A phenylalanine in a loop of the target offers its aromatic ring to the binder, beside a stretch of strand whose backbone is available for pairing. The target is an HU domain-containing protein from Bacteroidales, possibly just one domain of it, and the starting design is an 83-residue minibinder. All the complexes described here are models, and every binding outcome is a prediction drawn from them, not a measurement.

Target sequence: MLRHNPQNRLLPPKYYAAPVFAGRRDAGEMIRQIAGRSVLSAGDIVDAFANAGEVAANWLAAGCSVELPEIGSLLLEFSSEGFDDPADFRPESLRGVRLRFYPSRQLMKAIKSQLNISLPE

Starting design: MSEALRFARRIVEKLRENFGERFTNVRVLKESKDQLVIEAEREGEKYTLVIFKLKKVSERSSLYIVAIFRGKKQPYGRLLQLQ

This is the structural model for those sequences.
Amino acid sequence: MLRHNPQNRLLPPKYYAAPVFAGRRDAGEMIRQIAGRSVLSAGDIVDAFANAGEVAANWLAAGCSVELPEIGSLLLEFSSEGFDDPADFRPESLRGVRLRFYPSRQLMKAIKSQLNISLPE
Amino acid sequence: MSEALRFARRIVEKLRENFGERFTNVRVLKESKDQLVIEAEREGEKYTLVIFKLKKVSERSSLYIVAIFRGKKQPYGRLLQLQ
């Protein structure tokens, strides 16, 4: 009597070439989701994101924090080498810049609601 | 109130407005041609802030860097634009 063993596939199916199966949602999927939920075209949404990025970069470089409606805020933070005496600090001692994101309360509340788990106080 | 202290208070207000960082009890420790050193408190801890003017952005505004020390050797920095 012949048995069927569980089989490893020697050749991947075509759809295994798509990396999005790793649980990642790429920009194209985000755009399609937004378009399906609104009167905006995919092209409108692409344009809005591109412009938002350019505007945010300009404002961040000018020393502003930037609010993204419903999502959170962006700000720059600079790192520096250390000093025993703060008065020795010079701007040339800056080592790098990081973009910091602070999620909105509304976004965090929505995330916690969707998690449907008990969290520590 | 001195010009340096008035300016220090404007810096602190801008840190609150732009970054939500609330510093109080502001005083000037050192003033020189290219830097201002101030002391302030946040959440019960003392901080030293070192302020430099980086460049003039327009006729009425300039860009500043503020290095923020909490008793540590390594500060973090904030970029500010003030008129």

That phenylalanine is the target's F89, and the binder meets it with V50, A67 and F69 from its sheet. The binder's fifth strand runs along target residues L76 to F78, while its first helix reaches G63, S65 and L75. Each round tests a mutation in the running best, which at first is the starting design.

## Round 1: V37->T

V37->T, in the binder's second strand, comes out far behind in the prediction. Valine rests against the target's A87, whereas the threonine variant cannot be placed on the target with confidence. The two side chains are similar in shape, so replacing a methyl with a hydroxyl probably spoils a nonpolar contact.

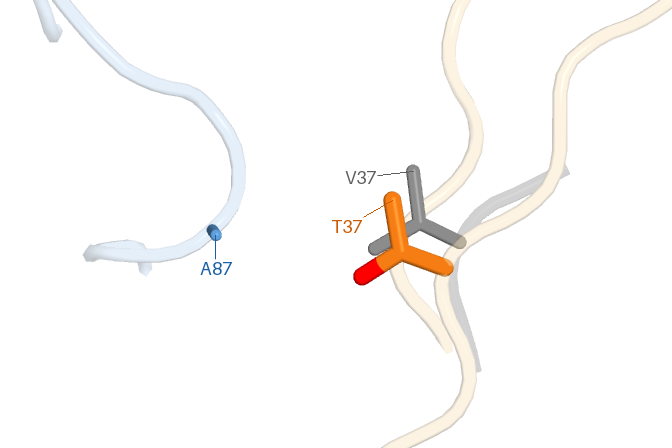
V37->T beside the target's A87, with the old side chain in gray, the new one in orange and target residues in blue. These views use one predicted model apiece and draw its polar contacts as dashes; a bond that most other predictions lack is treated as absent in the text.

## Round 2: Q74->M

The loop mutation Q74->M is predicted to bind worse. Glutamine lies against the target's G82, but methionine only grazes S80, E81 and G82. Glycine presents mostly backbone, which may suit a polar amide better than a greasy side chain.

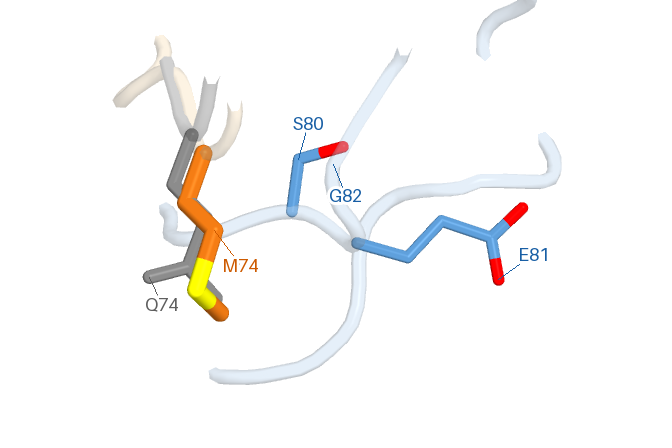
Q74->M with the target's S80, E81 and G82.

## Round 3: F52->Y

F52->Y, in the third strand, is about level by the score. Tyrosine keeps the phenylalanine's contacts with the target's R90 and P91, and also touches F89 and hydrogen-bonds to its backbone. An added hydrogen bond need not be a net gain, since polar groups give up water to form it. The starting design stays.

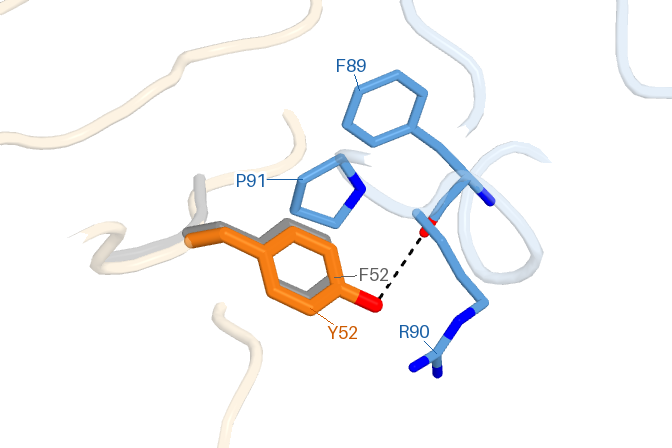
F52->Y with the target's F89, R90 and P91.

## Round 4: F52->D

F52->D comes out ahead in the prediction and becomes the running best. Aspartate touches the target's F89 and P91, giving up the ring's contact with R90 and forming no salt bridge to it. The binder's Q35 also loses its hydrogen bond to the backbone of the target's A87. These contacts do not explain the gain, though a smaller side chain may let the target's loop settle more comfortably.

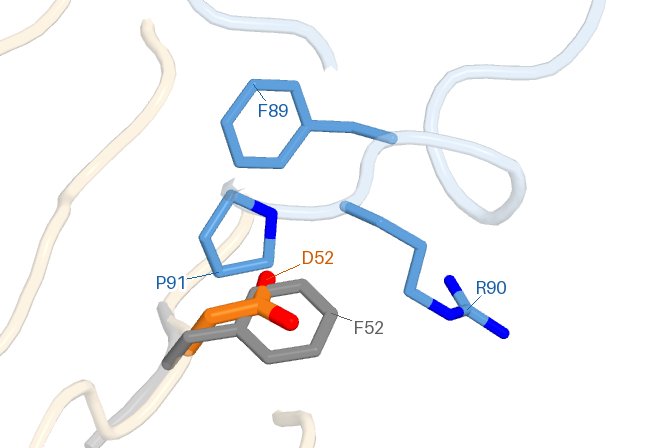
F52->D with the target's F89, R90 and P91.

## Round 5: K73->P

K73->P, in a binder loop, is computed to be strongly unfavorable. Lysine lies along the target's G82 and F83, shares a backbone hydrogen bond with F83 and forms a salt bridge with D84. Proline keeps the G82 contact and the backbone bond, but loses the packing against F83 and the salt bridge. Those losses, perhaps with a stiffer loop, are the likely cost.

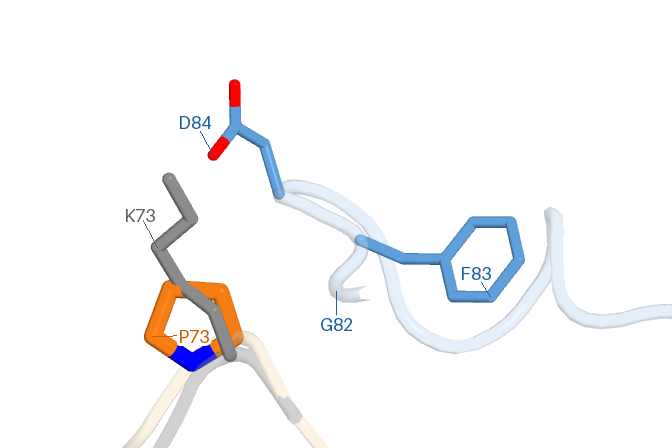
K73->P with the target's G82, F83 and D84.

## Round 6: A67->G

By the score, A67->G in the fourth strand is far inferior. Alanine's methyl group meets the target's F89, and without it the model finds no reliable arrangement of the complex. Glycine may both leave a gap beside the ring and loosen the strand.

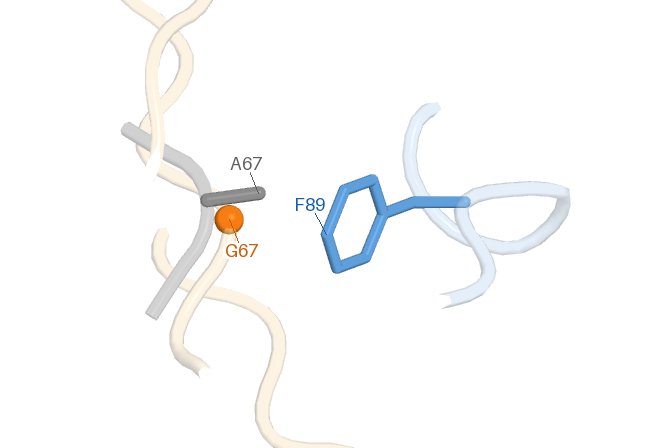
A67->G with the target's F89.

## Round 7: V50->M

With V50->M in the third strand, the design is predicted to bind much worse. Valine sits against the target's P86 and F89, while the methionine variant has no dependable binding position. Both residues are hydrophobic, so shape is the likely issue: valine is compact and favors strands, and methionine may be too long for this space.

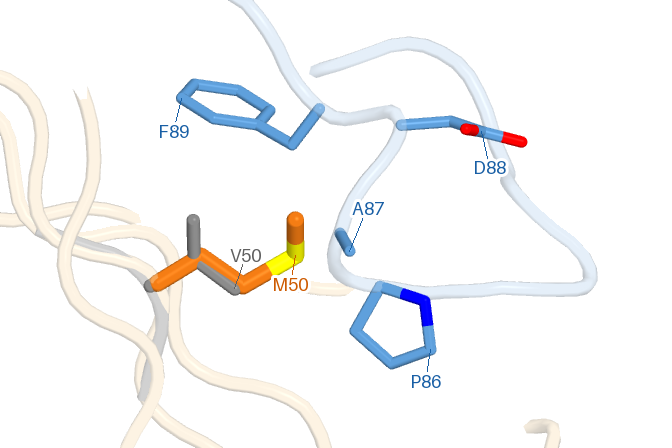
V50->M, laid onto the earlier design's pose, with the target's P86, A87, D88 and F89.

## Round 8: L79->Q

L79->Q, in the fifth strand, falls far behind in the prediction. Leucine touches the target's A61, G63 and F78. Glutamine still reaches F78 and hydrogen-bonds to the backbone of A61, but the binder's L63 loses contact with the target's A62. Although the binder's Q35 regains its bond to the target's A87, the added polar contacts apparently cannot replace leucine's nonpolar fit.

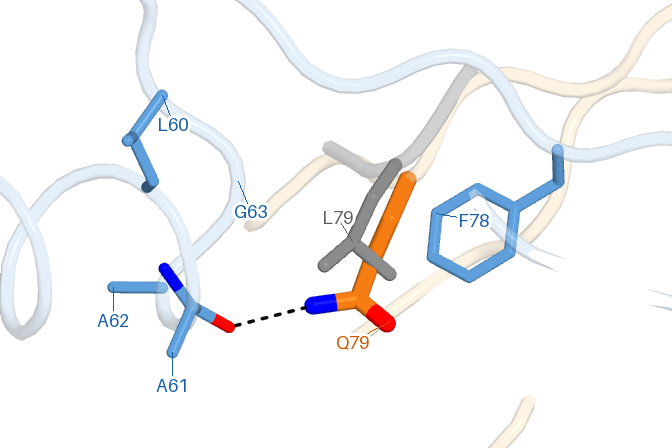
L79->Q with the target's L60, A61, A62, G63 and F78.

## Round 9: R78->N

Next door, R78->N is computed to be highly unfavorable. Arginine hydrogen-bonds to the backbone of the target's L76 and lies along E77. With asparagine, the placement of the binder becomes uncertain. The shorter, neutral side chain probably lacks both the reach and the positive charge that suit this spot beside a glutamate.

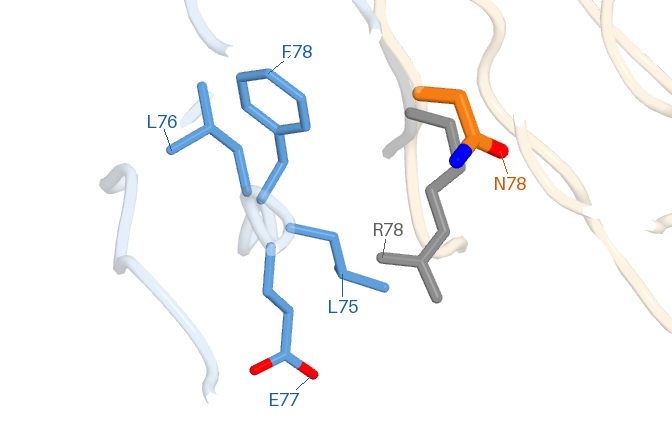
R78->N with the target's L75, L76, E77 and F78.

## Round 10: G77->W

The fifth-strand mutation G77->W is predicted to bind far worse. Glycine pairs backbone to backbone with the target's F78, and the tryptophan variant yields no trustworthy complex. Such pairing needs a close approach, which a bulky indole ring plausibly blocks.

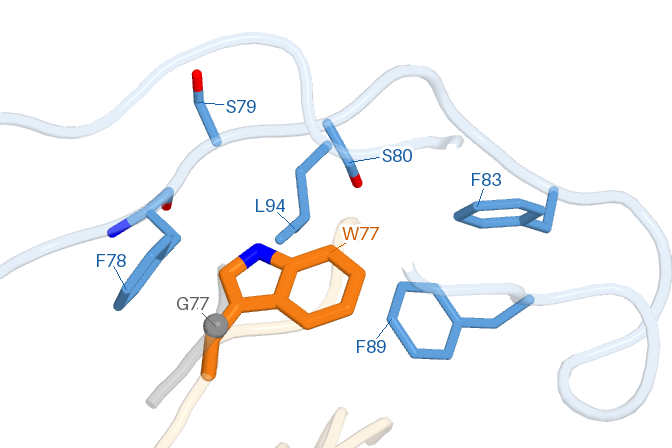
G77->W with the target's F78, S79, S80, F83, F89 and L94.

## Round 11: L63->F

L63->F, in the binder's fourth strand, is inferior by the score. Both side chains touch the target's A62. With phenylalanine, the binder's N18 gains contact with the target's C64, its Q81 reaches A62 and its R78 forms a salt bridge with E77, while its L79 slips off A61. The contacts give no clear reason for the decline, though the ring may disturb the fit of its neighbors.

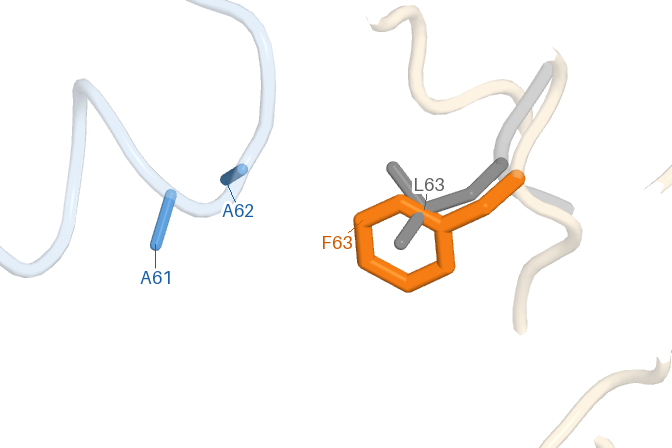
L63->F with the target's A61 and A62.

## Round 12: F19->Y

F19->Y, in the first helix, is predicted to bind better and joins D52 in the running best. The ring still rests on the target's L75, and the tyrosine adds a hydrogen bond to the backbone of G63. Elsewhere, the binder's R78 gains a salt bridge with the target's E77, and the binder's L79 loses contact with F78. The benefit plausibly comes from a hydroxyl that finds a partner while the ring keeps its packing.

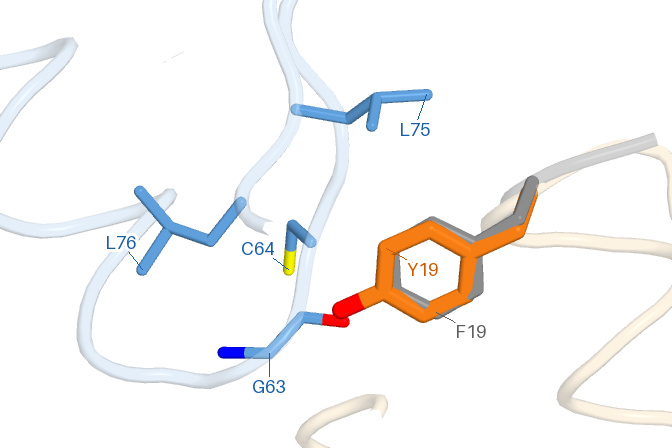
F19->Y with the target's G63, C64, L75 and L76.

## Round 13: Y19->W

Y19->W comes out well behind in the prediction. Tryptophan keeps the contact with the target's L75 but loses the bond to G63. The binder's L79 returns to F78, yet its Q74 and Y76 leave the target's G82 and E77, and its R78 loses the bond to L76. Phenylalanine also lacks the hydroxyl, so the wider disruption suggests that tryptophan's bulk is an additional problem.

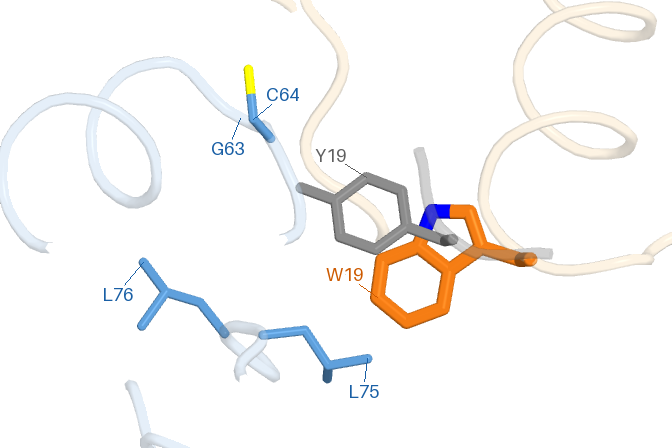
Y19->W with the target's G63, C64, L75 and L76.

## Round 14: A67->G

Tried now alongside Y19, A67->G is again computed to be strongly unfavorable. Glycine only brushes the target's F89, where alanine makes firm contact. The binder's K73 loses its backbone bond to F83, its Q74 leaves G82 and its R78 loses the salt bridge, despite new contacts from its Q35 and P75. The missing methyl seems to affect how the whole interface sits.

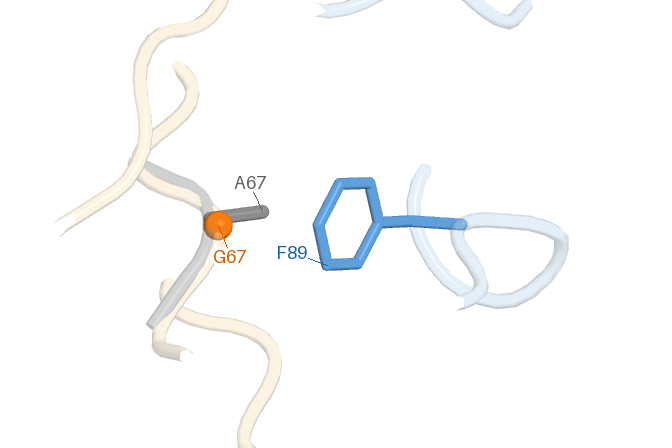
A67->G with the target's F89.

## Round 15: P75->Q

The loop mutation P75->Q is far inferior by the score. Proline rests on the target's S80, while glutamine finds no lasting partner. The binder's K73 loses its backbone bond, Q74 its contact with G82 and R78 its salt bridge, although its N18, Q35 and K72 gain contacts. Proline's rigid ring probably holds the loop in a shape that serves its neighbors.

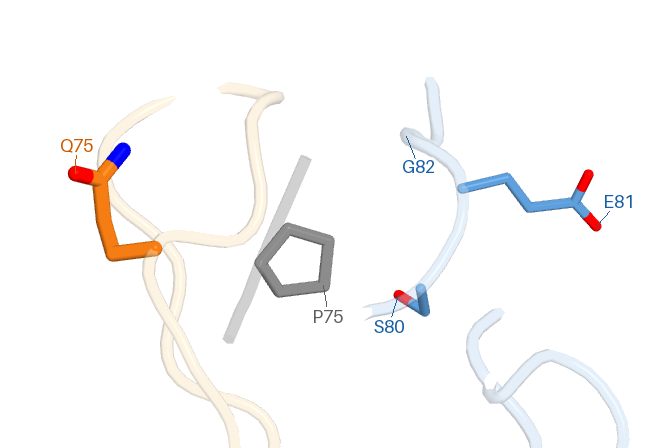
P75->Q with the target's S80, E81 and G82.

## Round 16: L80->I

L80->I, in the binder's fifth strand, leaves the prediction essentially unchanged. Leucine only skims the target's A62 and G63, and isoleucine makes no consistent contact, though the binder's L79 regains the target's F78. A conservative swap at the rim appears to matter little, and leucine stays.

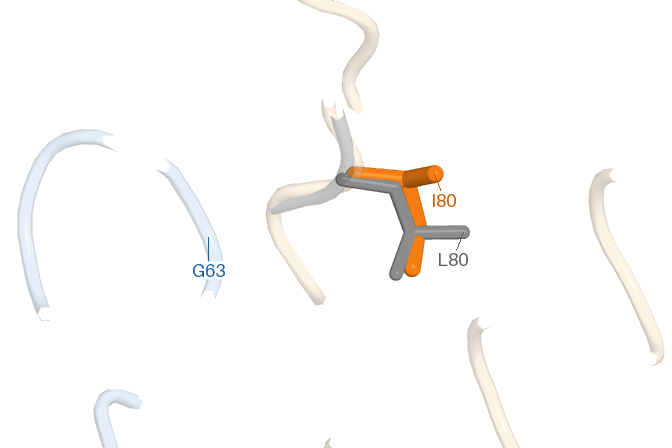
L80->I with the target's G63.

## Round 17: K73->P

Repeated with Y19 in place, K73->P is predicted to bind much worse. Here lysine touches the target's G82, F83 and D84, with its backbone bond and salt bridge intact. The proline variant cannot be positioned reliably at all, which supports the inference that this loop relies on lysine's reach, charge or backbone freedom.

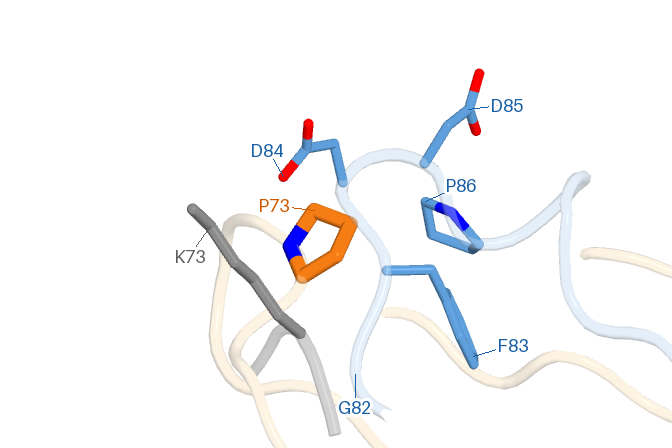
K73->P with the target's G82, F83, D84, D85 and P86.

## Round 18: D52->N

D52->N is computed to be about neutral, so aspartate is kept. Asparagine touches the same target residues, F89 and P91, and the binder's L79 regains contact with the target's F78. Because the uncharged amide does about as well, the earlier gain at this position probably reflects smaller size or polar character more than negative charge.

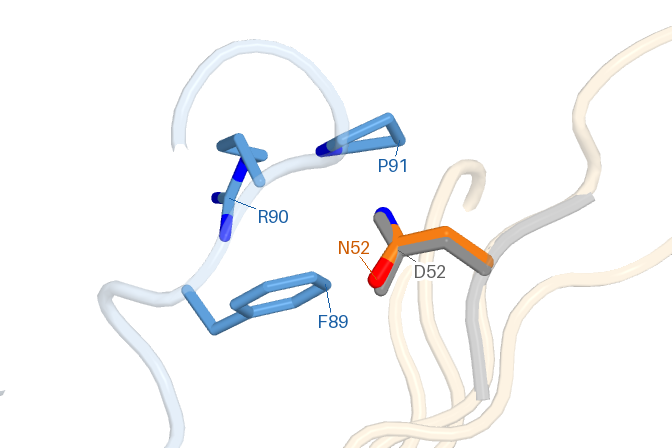
D52->N with the target's F89, R90 and P91.

## Round 19: V37->R

V37->R comes out far behind in the prediction. Valine's contact with the target's A87 gives way to a complex that cannot be modeled with confidence. Arginine is long and charged, while threonine is small and neutral, so their shared result suggests a need for nonpolar character here.

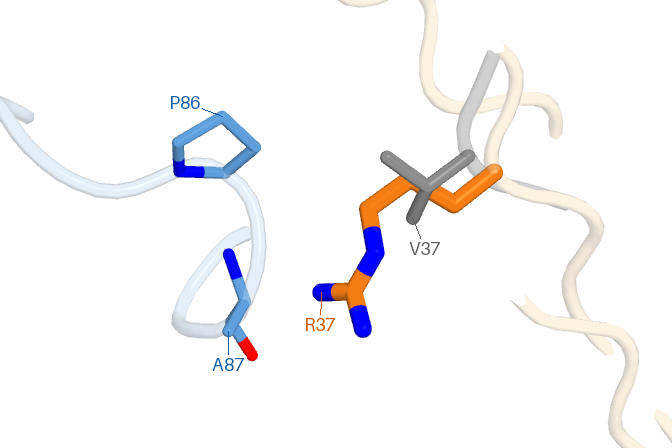
V37->R with the target's P86 and A87.

## What the predictions favor

The best design overall carries F52->D and F19->Y. It is predicted to bind far better than the starting design, with a confidently modeled interface.

Final design: MSEALRFARRIVEKLRENYGERFTNVRVLKESKDQLVIEAEREGEKYTLVIDKLKKVSERSSLYIVAIFRGKKQPYGRLLQLQ

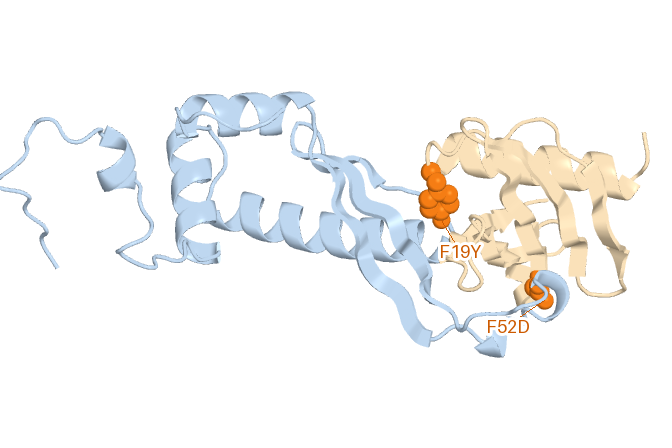
The final complex, with the target in pale blue, the binder in pale orange and the side chains that differ from the start as orange spheres.

Around the target's P86, A87 and F89, the predictions favor compact nonpolar side chains: the binder's V37, V50 and A67. Its I65 and F69 add to this hydrophobic surface, though neither is varied here. At binder position 52, beside the target's F89 and P91, a small polar residue is preferred to an aromatic ring, with aspartate and asparagine about equal.

Along the target's L76 to F78, the models favor the binder's G77 for close backbone pairing and R78 for reach and charge. Near the target's A61 to G63, they favor leucines at binder positions 63 and 79, and a tyrosine at 19 that both covers the target's L75 and bonds to the G63 backbone. Against the target's S80 to D84, they favor a binder loop with positively charged K73, polar Q74 and rigid P75.

The changes to avoid, by these predictions, are polar replacements at binder positions 37 and 79, longer or bulkier side chains at 50, 63 and 77, tryptophan at 19, glycine at 67, proline at 73 and a short neutral residue at 78.